Our target is isoform 3 of centromere protein S, a small histone-fold protein. The site we are looking at is mostly helical, with a short connecting loop, and it mixes charged side chains with aromatic rings and small alanines.

Here is the target sequence, which may cover only part of the protein: MEEEAETEEQQRFSYQQRLKAAVHYTVGCLCEEVALDKEMQFSKQTIAAISELTFRQCENFAKDLEMFASICRKRQE

The binder is an antibody Fv, and it starts as: VH: QVQLVQSGAEVKKPGASVKVSCKASGYTIGNYDHNWMRQAPGQGLEWMGWIDIEEGKITYADKFQGRVTFTLDTSISTAYMELSRLRSDDTAVYYCARMKGFTNMLEYWGQGTLVTVSS VL: DVVMTQSPLSLPVTLGQPASISCRSSQSLLDSNGLLRLHWYLQKPGQSPQLLIYLASNRYSGVPDRFSGSGSGTDFTLKISRVEAEDVGVYYCMQAVQTPFTFGQGTKLEIK

Co-folded model of the target and the binder:
């Protein structure tokens, strides 16, 4: 029972870590492209801040899509 | 195309110094952190230190502090690692690598430079 | 210094079979931004190391999807679902949370 609960918690944590890493990497790569194009630099802290904000907006968007899907399913009745 | 090309193999006597070059192409060398690693024959990877461009500072692993110097010459797109007072256990392949600073991952590696220290 | 311990150090595998490599750190690799700063590299025979997995679980560009990484805090695993001949080499985990950055001892994967 403890083992099963820890496994589920580990799976959710692992998914969150993969998603955070993917967002951070993607934002960082985009910042590098902008920096080269505009001949500027982004600090590691700025990239981290943009990545965190982006991650939270993606979570909010996903929650909105989930709510919309629930509404659409009810209407199919 | 990002590429790092290192200088050729070197044979040195104990007590001498060696300076390994790492020439960058496909990017502006002064915009990225560069790390140095080494690998003794048949052994694992060992981090020697890095140049942190954002903070403008160089960090050496304690084991090499006082014997190693990293420099960057942006005019010829080349990073250097100089190791002094060589001894036989410094025999290794030395690698430079460009770090992606926001993840600290070693994305691009040079081909390696064998330094042999023999009496 | 953060000590990285890999197991096994030698991993003979039959072609087409799965392989699993463990990496344990002496302290948590979770940074202040919530990222696990653990990277995996493969050094094929006669070559420089190449990046495989970044931030514990993300495949680097061009890395086949038979490679996967997982883990938390201090315990990390690299898995290969079906080993191919081109997977031969030495696998290293690296912590990138704090200097000095440190590597595991390496796991030599070879076909038996």

Numbering runs sequentially along each chain, not by an antibody scheme, and I call the binder's residues heavy or light. Every structure I describe, and every gain, loss or lack of effect, is estimated by computation rather than measured. Each step makes one or more substitutions in the working design, meaning the best so far, and is compared with it.

We begin with heavy E54→W, in CDR-H2. The glutamate lies against target S43 and K44 and hydrogen bonds to the backbone of K44. Predicted binding is essentially unchanged, so we keep the glutamate. Tryptophan gives up the hydrogen bond but extends the packing to target F42, and the two effects may cancel.

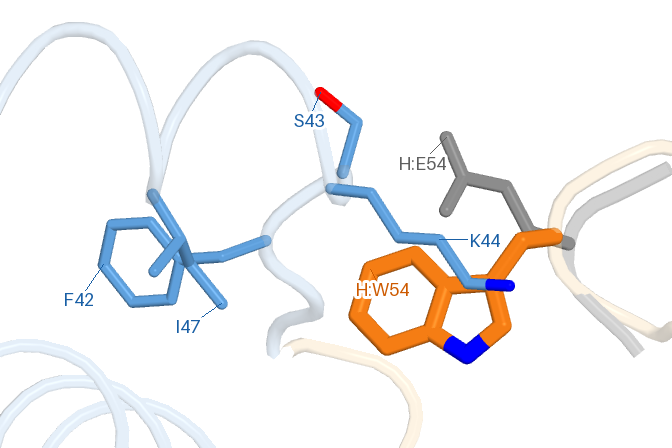
Heavy E54→W, with the old side chain in gray, the new one in orange, and target F42, S43, K44 and I47 in blue. The close-ups each come from a single predicted structure, whose polar contacts are dashed; a bond that most other predictions lack is treated as absent in the text.

Next door, heavy E55→K reverses the charge of a residue with no lasting contact to the target. The computed effect is neutral, and the working design stays. Lysine finds no partner either, which probably explains the indifference.

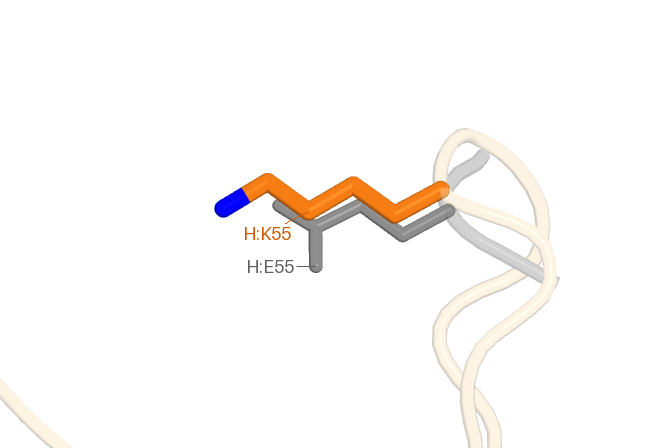
Heavy E55→K, with no target residue near enough to be drawn.

Now take heavy M105→E, in CDR-H3, where the methionine rests on target Y25. This is predicted to destabilize the complex, so methionine stays. The variant cannot be placed reliably on the target, but a carboxylate is plausibly a poor replacement for a nonpolar side chain against an aromatic ring.

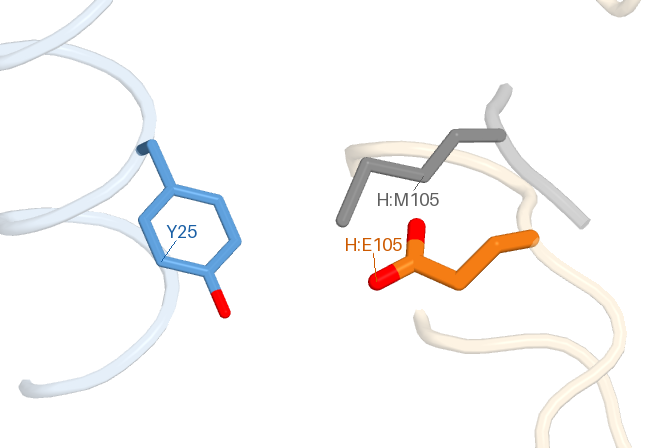
Heavy M105→E beside target Y25.

Heavy W50→A removes a large ring from CDR-H2, one that only grazes target K44. Predicted affinity is about the same, and we retain the tryptophan. Alanine makes no persistent contact, which suggests that the ring adds little to the interface.

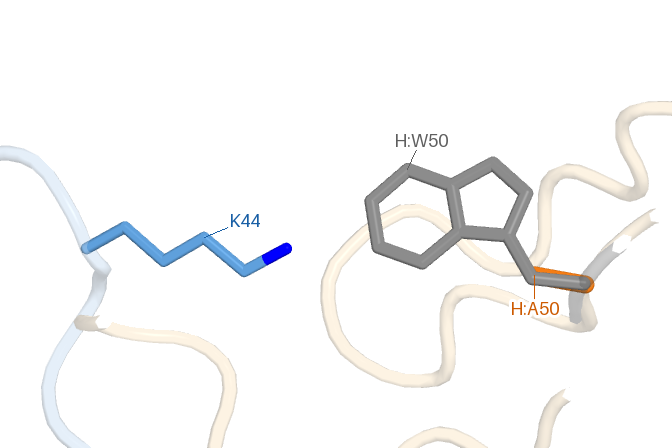
Heavy W50→A near target K44.

In CDR-H1, heavy D33→W replaces an aspartate that, like heavy D52, forms a salt bridge with target K44. The substitution is computed to be unfavorable and is dropped. We have no dependable structure for it, but tryptophan cannot pair with the lysine's charge, and its bulk may be hard to accommodate.

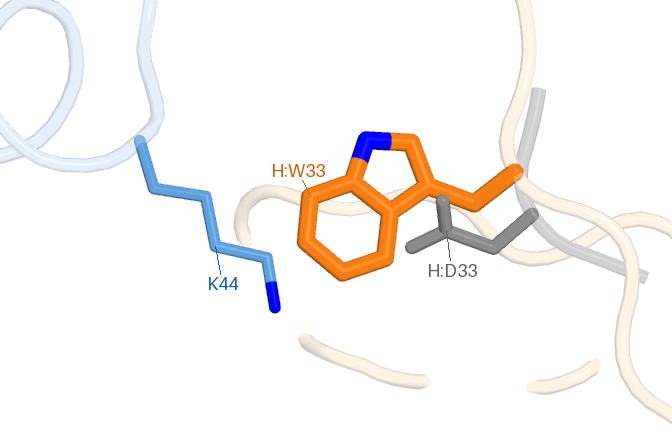
Heavy D33→W beside target K44.

Over in CDR-L1, light L30→N changes a leucine that just brushes target Q17. Predicted binding is much weaker, and we keep the leucine. The variant's placement is uncertain, and so slight a contact does not explain the loss. Perhaps the leucine supports the loop that presents light G34, L35 and L36 to the target.

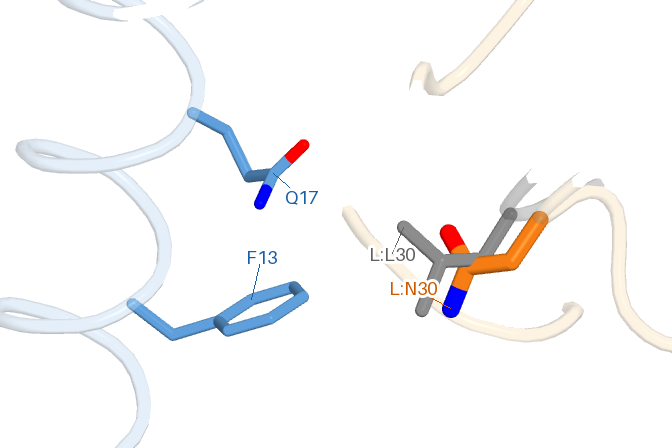
Light L30→N, overlaid on the working design's pose, with target F13 and Q17.

Light S57→Q lengthens a CDR-L2 residue that sits against target R18. The modelled interface improves, and this becomes the working design. Glutamine keeps the contact with R18 and adds hydrogen bonds to both the side chain and the backbone of target S14. Its amide apparently reaches partners that are too far away for serine.

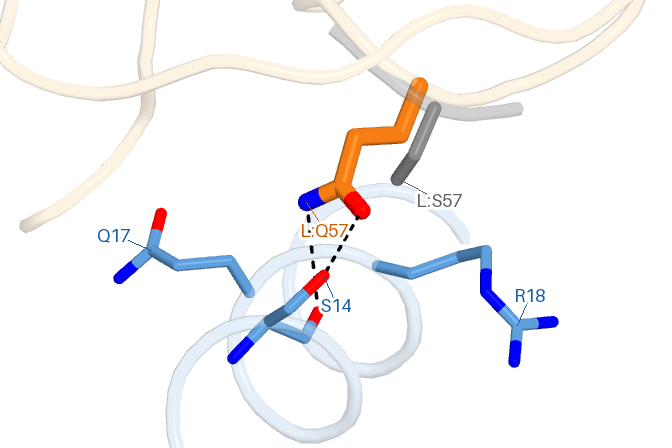
Light S57→Q with target S14, Q17 and R18.

The next step is a pair, heavy G101→D + light N58→R. The glycine is in marginal contact with target K44, while the asparagine hydrogen bonds to the backbone of target R18. Together they are predicted to destabilize the complex severely, and neither is kept. No reliable binding geometry emerges. Aspartate might restrict CDR-H3, or arginine might break the backbone bond, but we cannot separate the two.

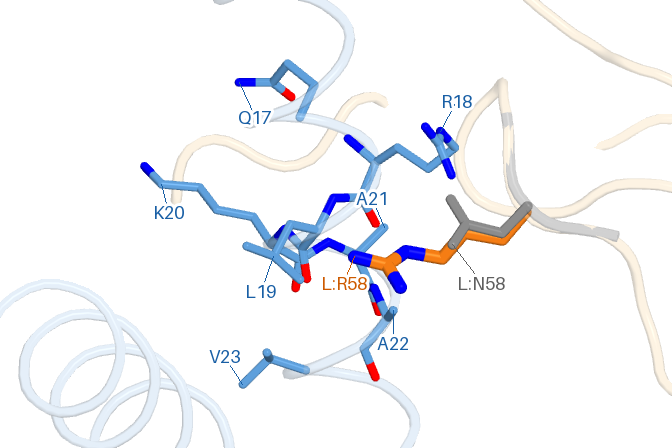
Light N58→R, overlaid on the working design's pose, with target residues Q17 through V23.

Consider another pair, heavy Y32→Q + light Y54→E. The heavy tyrosine lightly touches target E32, and the light one, a framework residue, leans on target Y25. Predicted affinity is far lower, so both tyrosines stay. The model is too uncertain to give new contacts. Lost aromatic packing is a reasonable guess, though this step cannot assign it to either position.

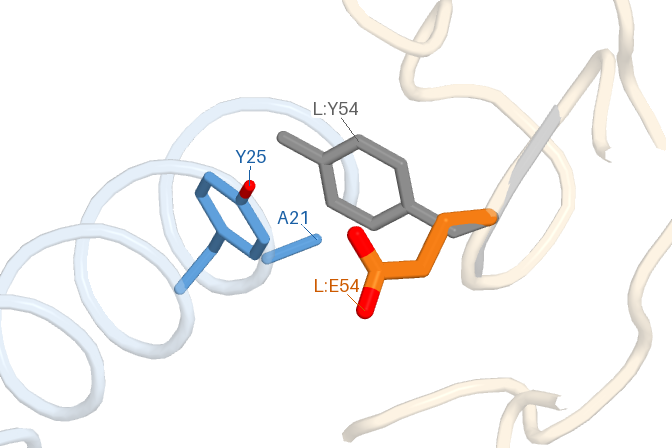
Light Y54→E, overlaid on the working design's pose, with target A21 and Y25.

We return to heavy M105→E, now with light Q57 in place and the methionine still against target Y25. The modelled interface deteriorates, and the substitution is set aside. Glutamate hardly reaches Y25. Nearby, heavy F102 trades its backbone hydrogen bond to target H24 for simple packing and loses touch with target C29 and E32, although light L36 gains contact with target Q17. A charge here seems to unsettle CDR-H3 beyond its own position.

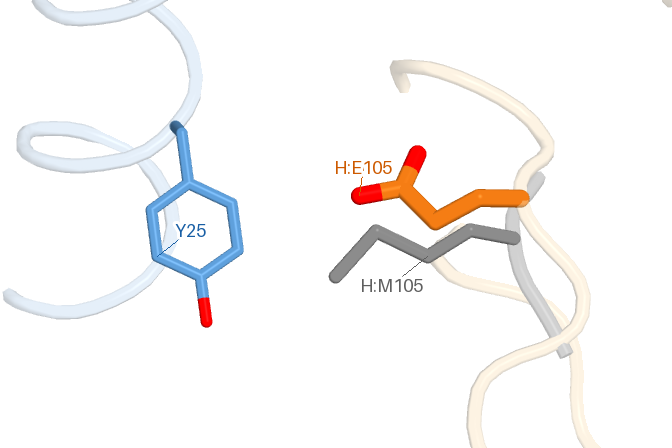
Heavy M105→E, shown with target Y25.

Now comes heavy F102→H + light Y60→V. The phenylalanine contacts target Y25, G28, C29, E32 and I47, and its backbone hydrogen bonds to target H24. The tyrosine only skims target Y25. This pair is predicted to stabilize the complex, and both substitutions enter the working design.

Histidine hydrogen bonds to target H24 and settles against K44, I47 and A48, while valine has no regular target contact. Elsewhere, heavy E107 gains a hydrogen bond to target Y25, heavy N31 packs against target Q41, and light N33 meets target H24. A smaller, polar ring may suit this partly polar patch, but removing the tyrosine could also help the neighbors rearrange, so the credit belongs to the pair.

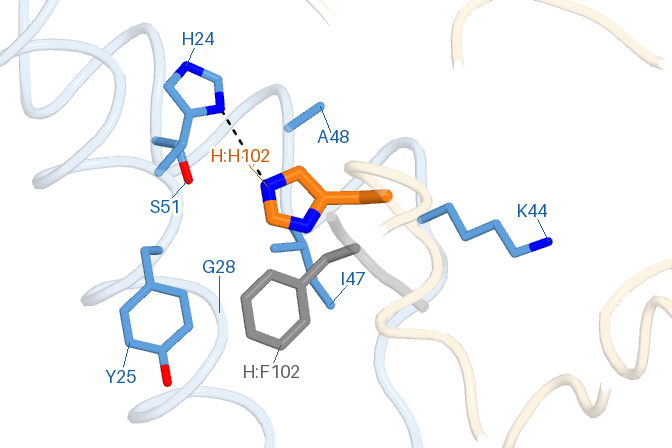
Heavy F102→H among target H24, Y25, G28, K44, I47, A48 and S51.

Heavy H102→F + light Q57→S restores two starting residues. It replaces the histidine that bonds to target H24 and touches K44, I47 and A48, and the glutamine that bonds to target S14 and touches R18. The combination is computed to be strongly unfavorable, so the working design stands. Phenylalanine still touches target H24 and I47, and serine target R18, but the hydrogen bonds at both positions are gone, as is the one from heavy E107 to target Y25. Packing alone appears unable to replace these polar links.

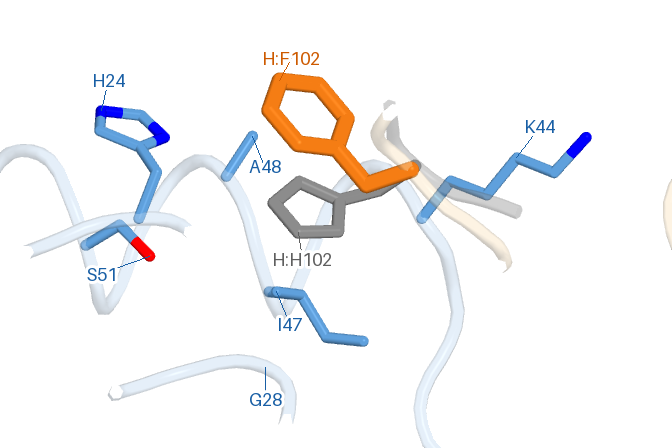
Heavy H102→F with target H24, G28, K44, I47, A48 and S51.

Heavy N31→R takes us to the target's loop, where the asparagine lies against Q41 and hydrogen bonds to it through both backbone and side chain. Predicted binding is stronger, and we carry the arginine forward. It preserves those interactions, adds a hydrogen bond to the backbone of target M40, and lies along target L36. Heavy Y32 also gains a hydrogen bond to target E32. The likely advantage is length, with a hydrocarbon stem for packing and a tip that donates hydrogen bonds.

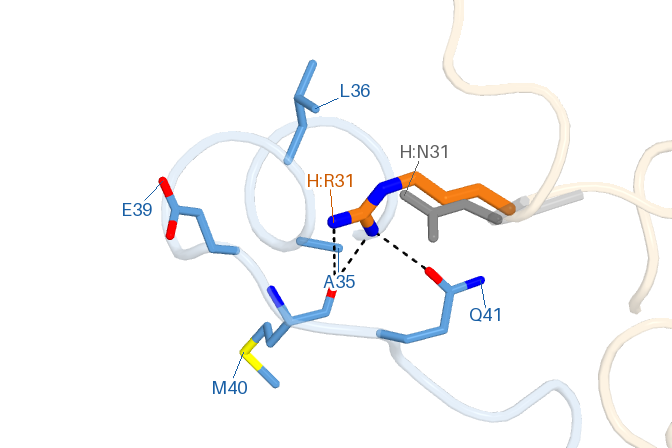
Heavy N31→R with target A35, L36, E39, M40 and Q41.

Heavy E54→D shortens the acid that touches target S43 and K44 and bonds to the K44 backbone. The modelled interface is about as good as before, and glutamate remains. Aspartate makes the same contacts, so exact length seems unimportant here, in keeping with the tolerance for tryptophan.

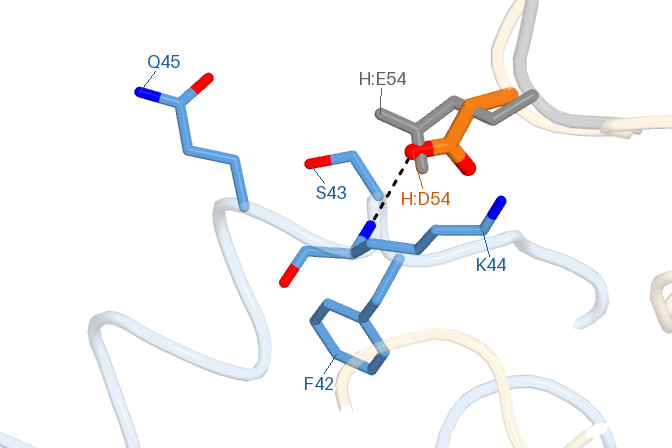
Heavy E54→D with target F42, S43, K44 and Q45.

With light Y54→V we change the framework tyrosine alone. In the working design it spans target A21 and Y25. Predicted affinity is much lower, and valine is not adopted. It reaches Y25 but no longer A21. Farther off, heavy R31 loses its hold on target L36 and M40 and a hydrogen bond to Q41. Target E32 gains a salt bridge with heavy R98 but also comes near the like charge of heavy E107. I read this as a shift across the interface when the large ring is removed.

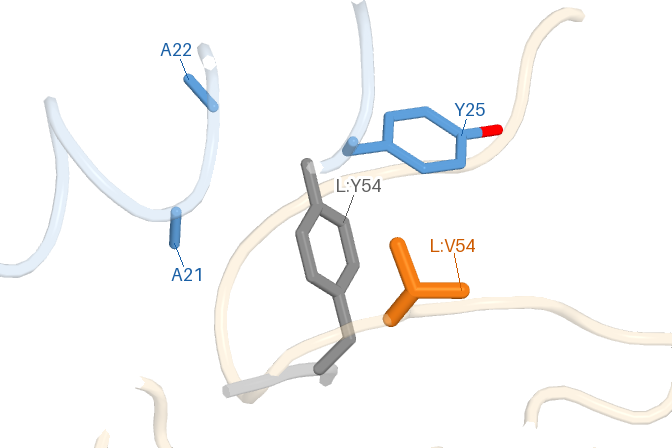
Light Y54→V facing target A21, A22 and Y25.

Light Y54→N puts a polar amide in place of the same ring on target A21 and Y25. The modelled interface deteriorates sharply, so tyrosine stays. Asparagine makes only glancing contact with Y25. The hydrogen bonds from heavy Y32 to target E32 and from heavy E107 to target Y25 disappear, and heavy E107 again approaches target E32. Since both a small nonpolar and a small polar residue fare badly, the broad aromatic surface is probably what counts.

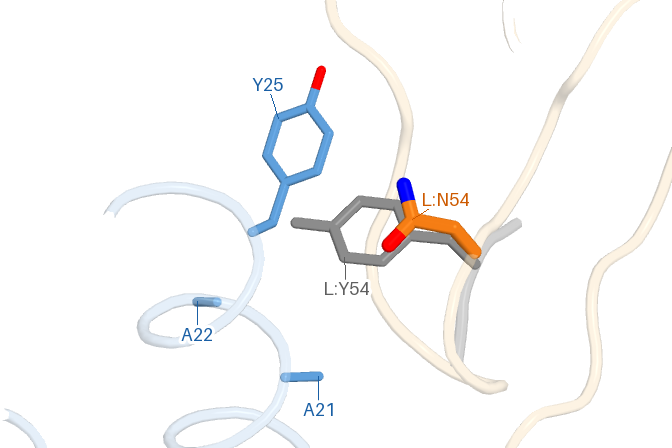
Light Y54→N facing target A21, A22 and Y25.

Light L55→W enlarges the neighboring leucine, which sits on target A21. Predicted binding is weaker, and we keep the leucine. Tryptophan touches target H24 as well as A21, but heavy Y32 loses its bond to target E32, heavy K100 leaves target G28, and light N33 leaves target E52. The extra bulk may gain local contact by nudging other parts of the interface apart.

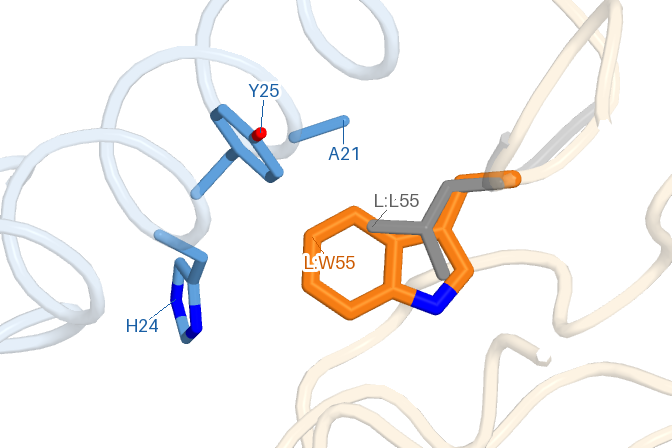
Light L55→W with target A21, H24 and Y25.

The best design of the series therefore carries heavy N31→R + heavy F102→H + light S57→Q + light Y60→V. Its predicted binding is far stronger than that of the start, with moderate confidence in the modelled interface.

Its sequence is: VH: QVQLVQSGAEVKKPGASVKVSCKASGYTIGRYDHNWMRQAPGQGLEWMGWIDIEEGKITYADKFQGRVTFTLDTSISTAYMELSRLRSDDTAVYYCARMKGHTNMLEYWGQGTLVTVSS VL: DVVMTQSPLSLPVTLGQPASISCRSSQSLLDSNGLLRLHWYLQKPGQSPQLLIYLAQNRVSGVPDRFSGSGSGTDFTLKISRVEAEDVGVYYCMQAVQTPFTFGQGTKLEIK

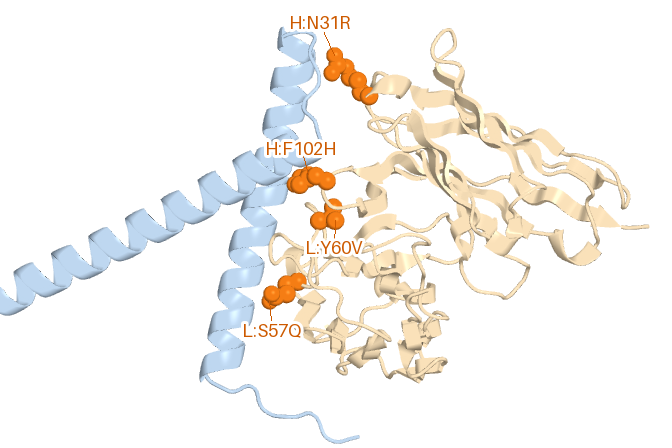
The whole final complex, with the target in pale blue, the binder in pale orange, and side chains that differ from the start as orange spheres.

So what does this target want from a binder? The predictions favor a packed center around target A21 and Y25, with an aromatic ring at light 54, a medium-sized aliphatic residue at light 55 and a nonpolar one at heavy 105. The favored model also matches the target's charges, with heavy D33 and D52 on K44 and heavy K100 on E32, although only D33 is tested here.

Around that center, the predictions favor side chains that can reach a hydrogen-bonding partner: arginine at heavy 31 for target M40 and Q41, glutamine at light 57 for target S14, and histidine at heavy 102 for target H24, the last supported only in company with light V60. Heavy 50, 54 and 55 tolerate the substitutions tried. They argue against shrinking light Y54, putting tryptophan at light 55 or heavy 33, and placing an acid at heavy 105. They also favor keeping leucine at light 30, even though it hardly meets the target.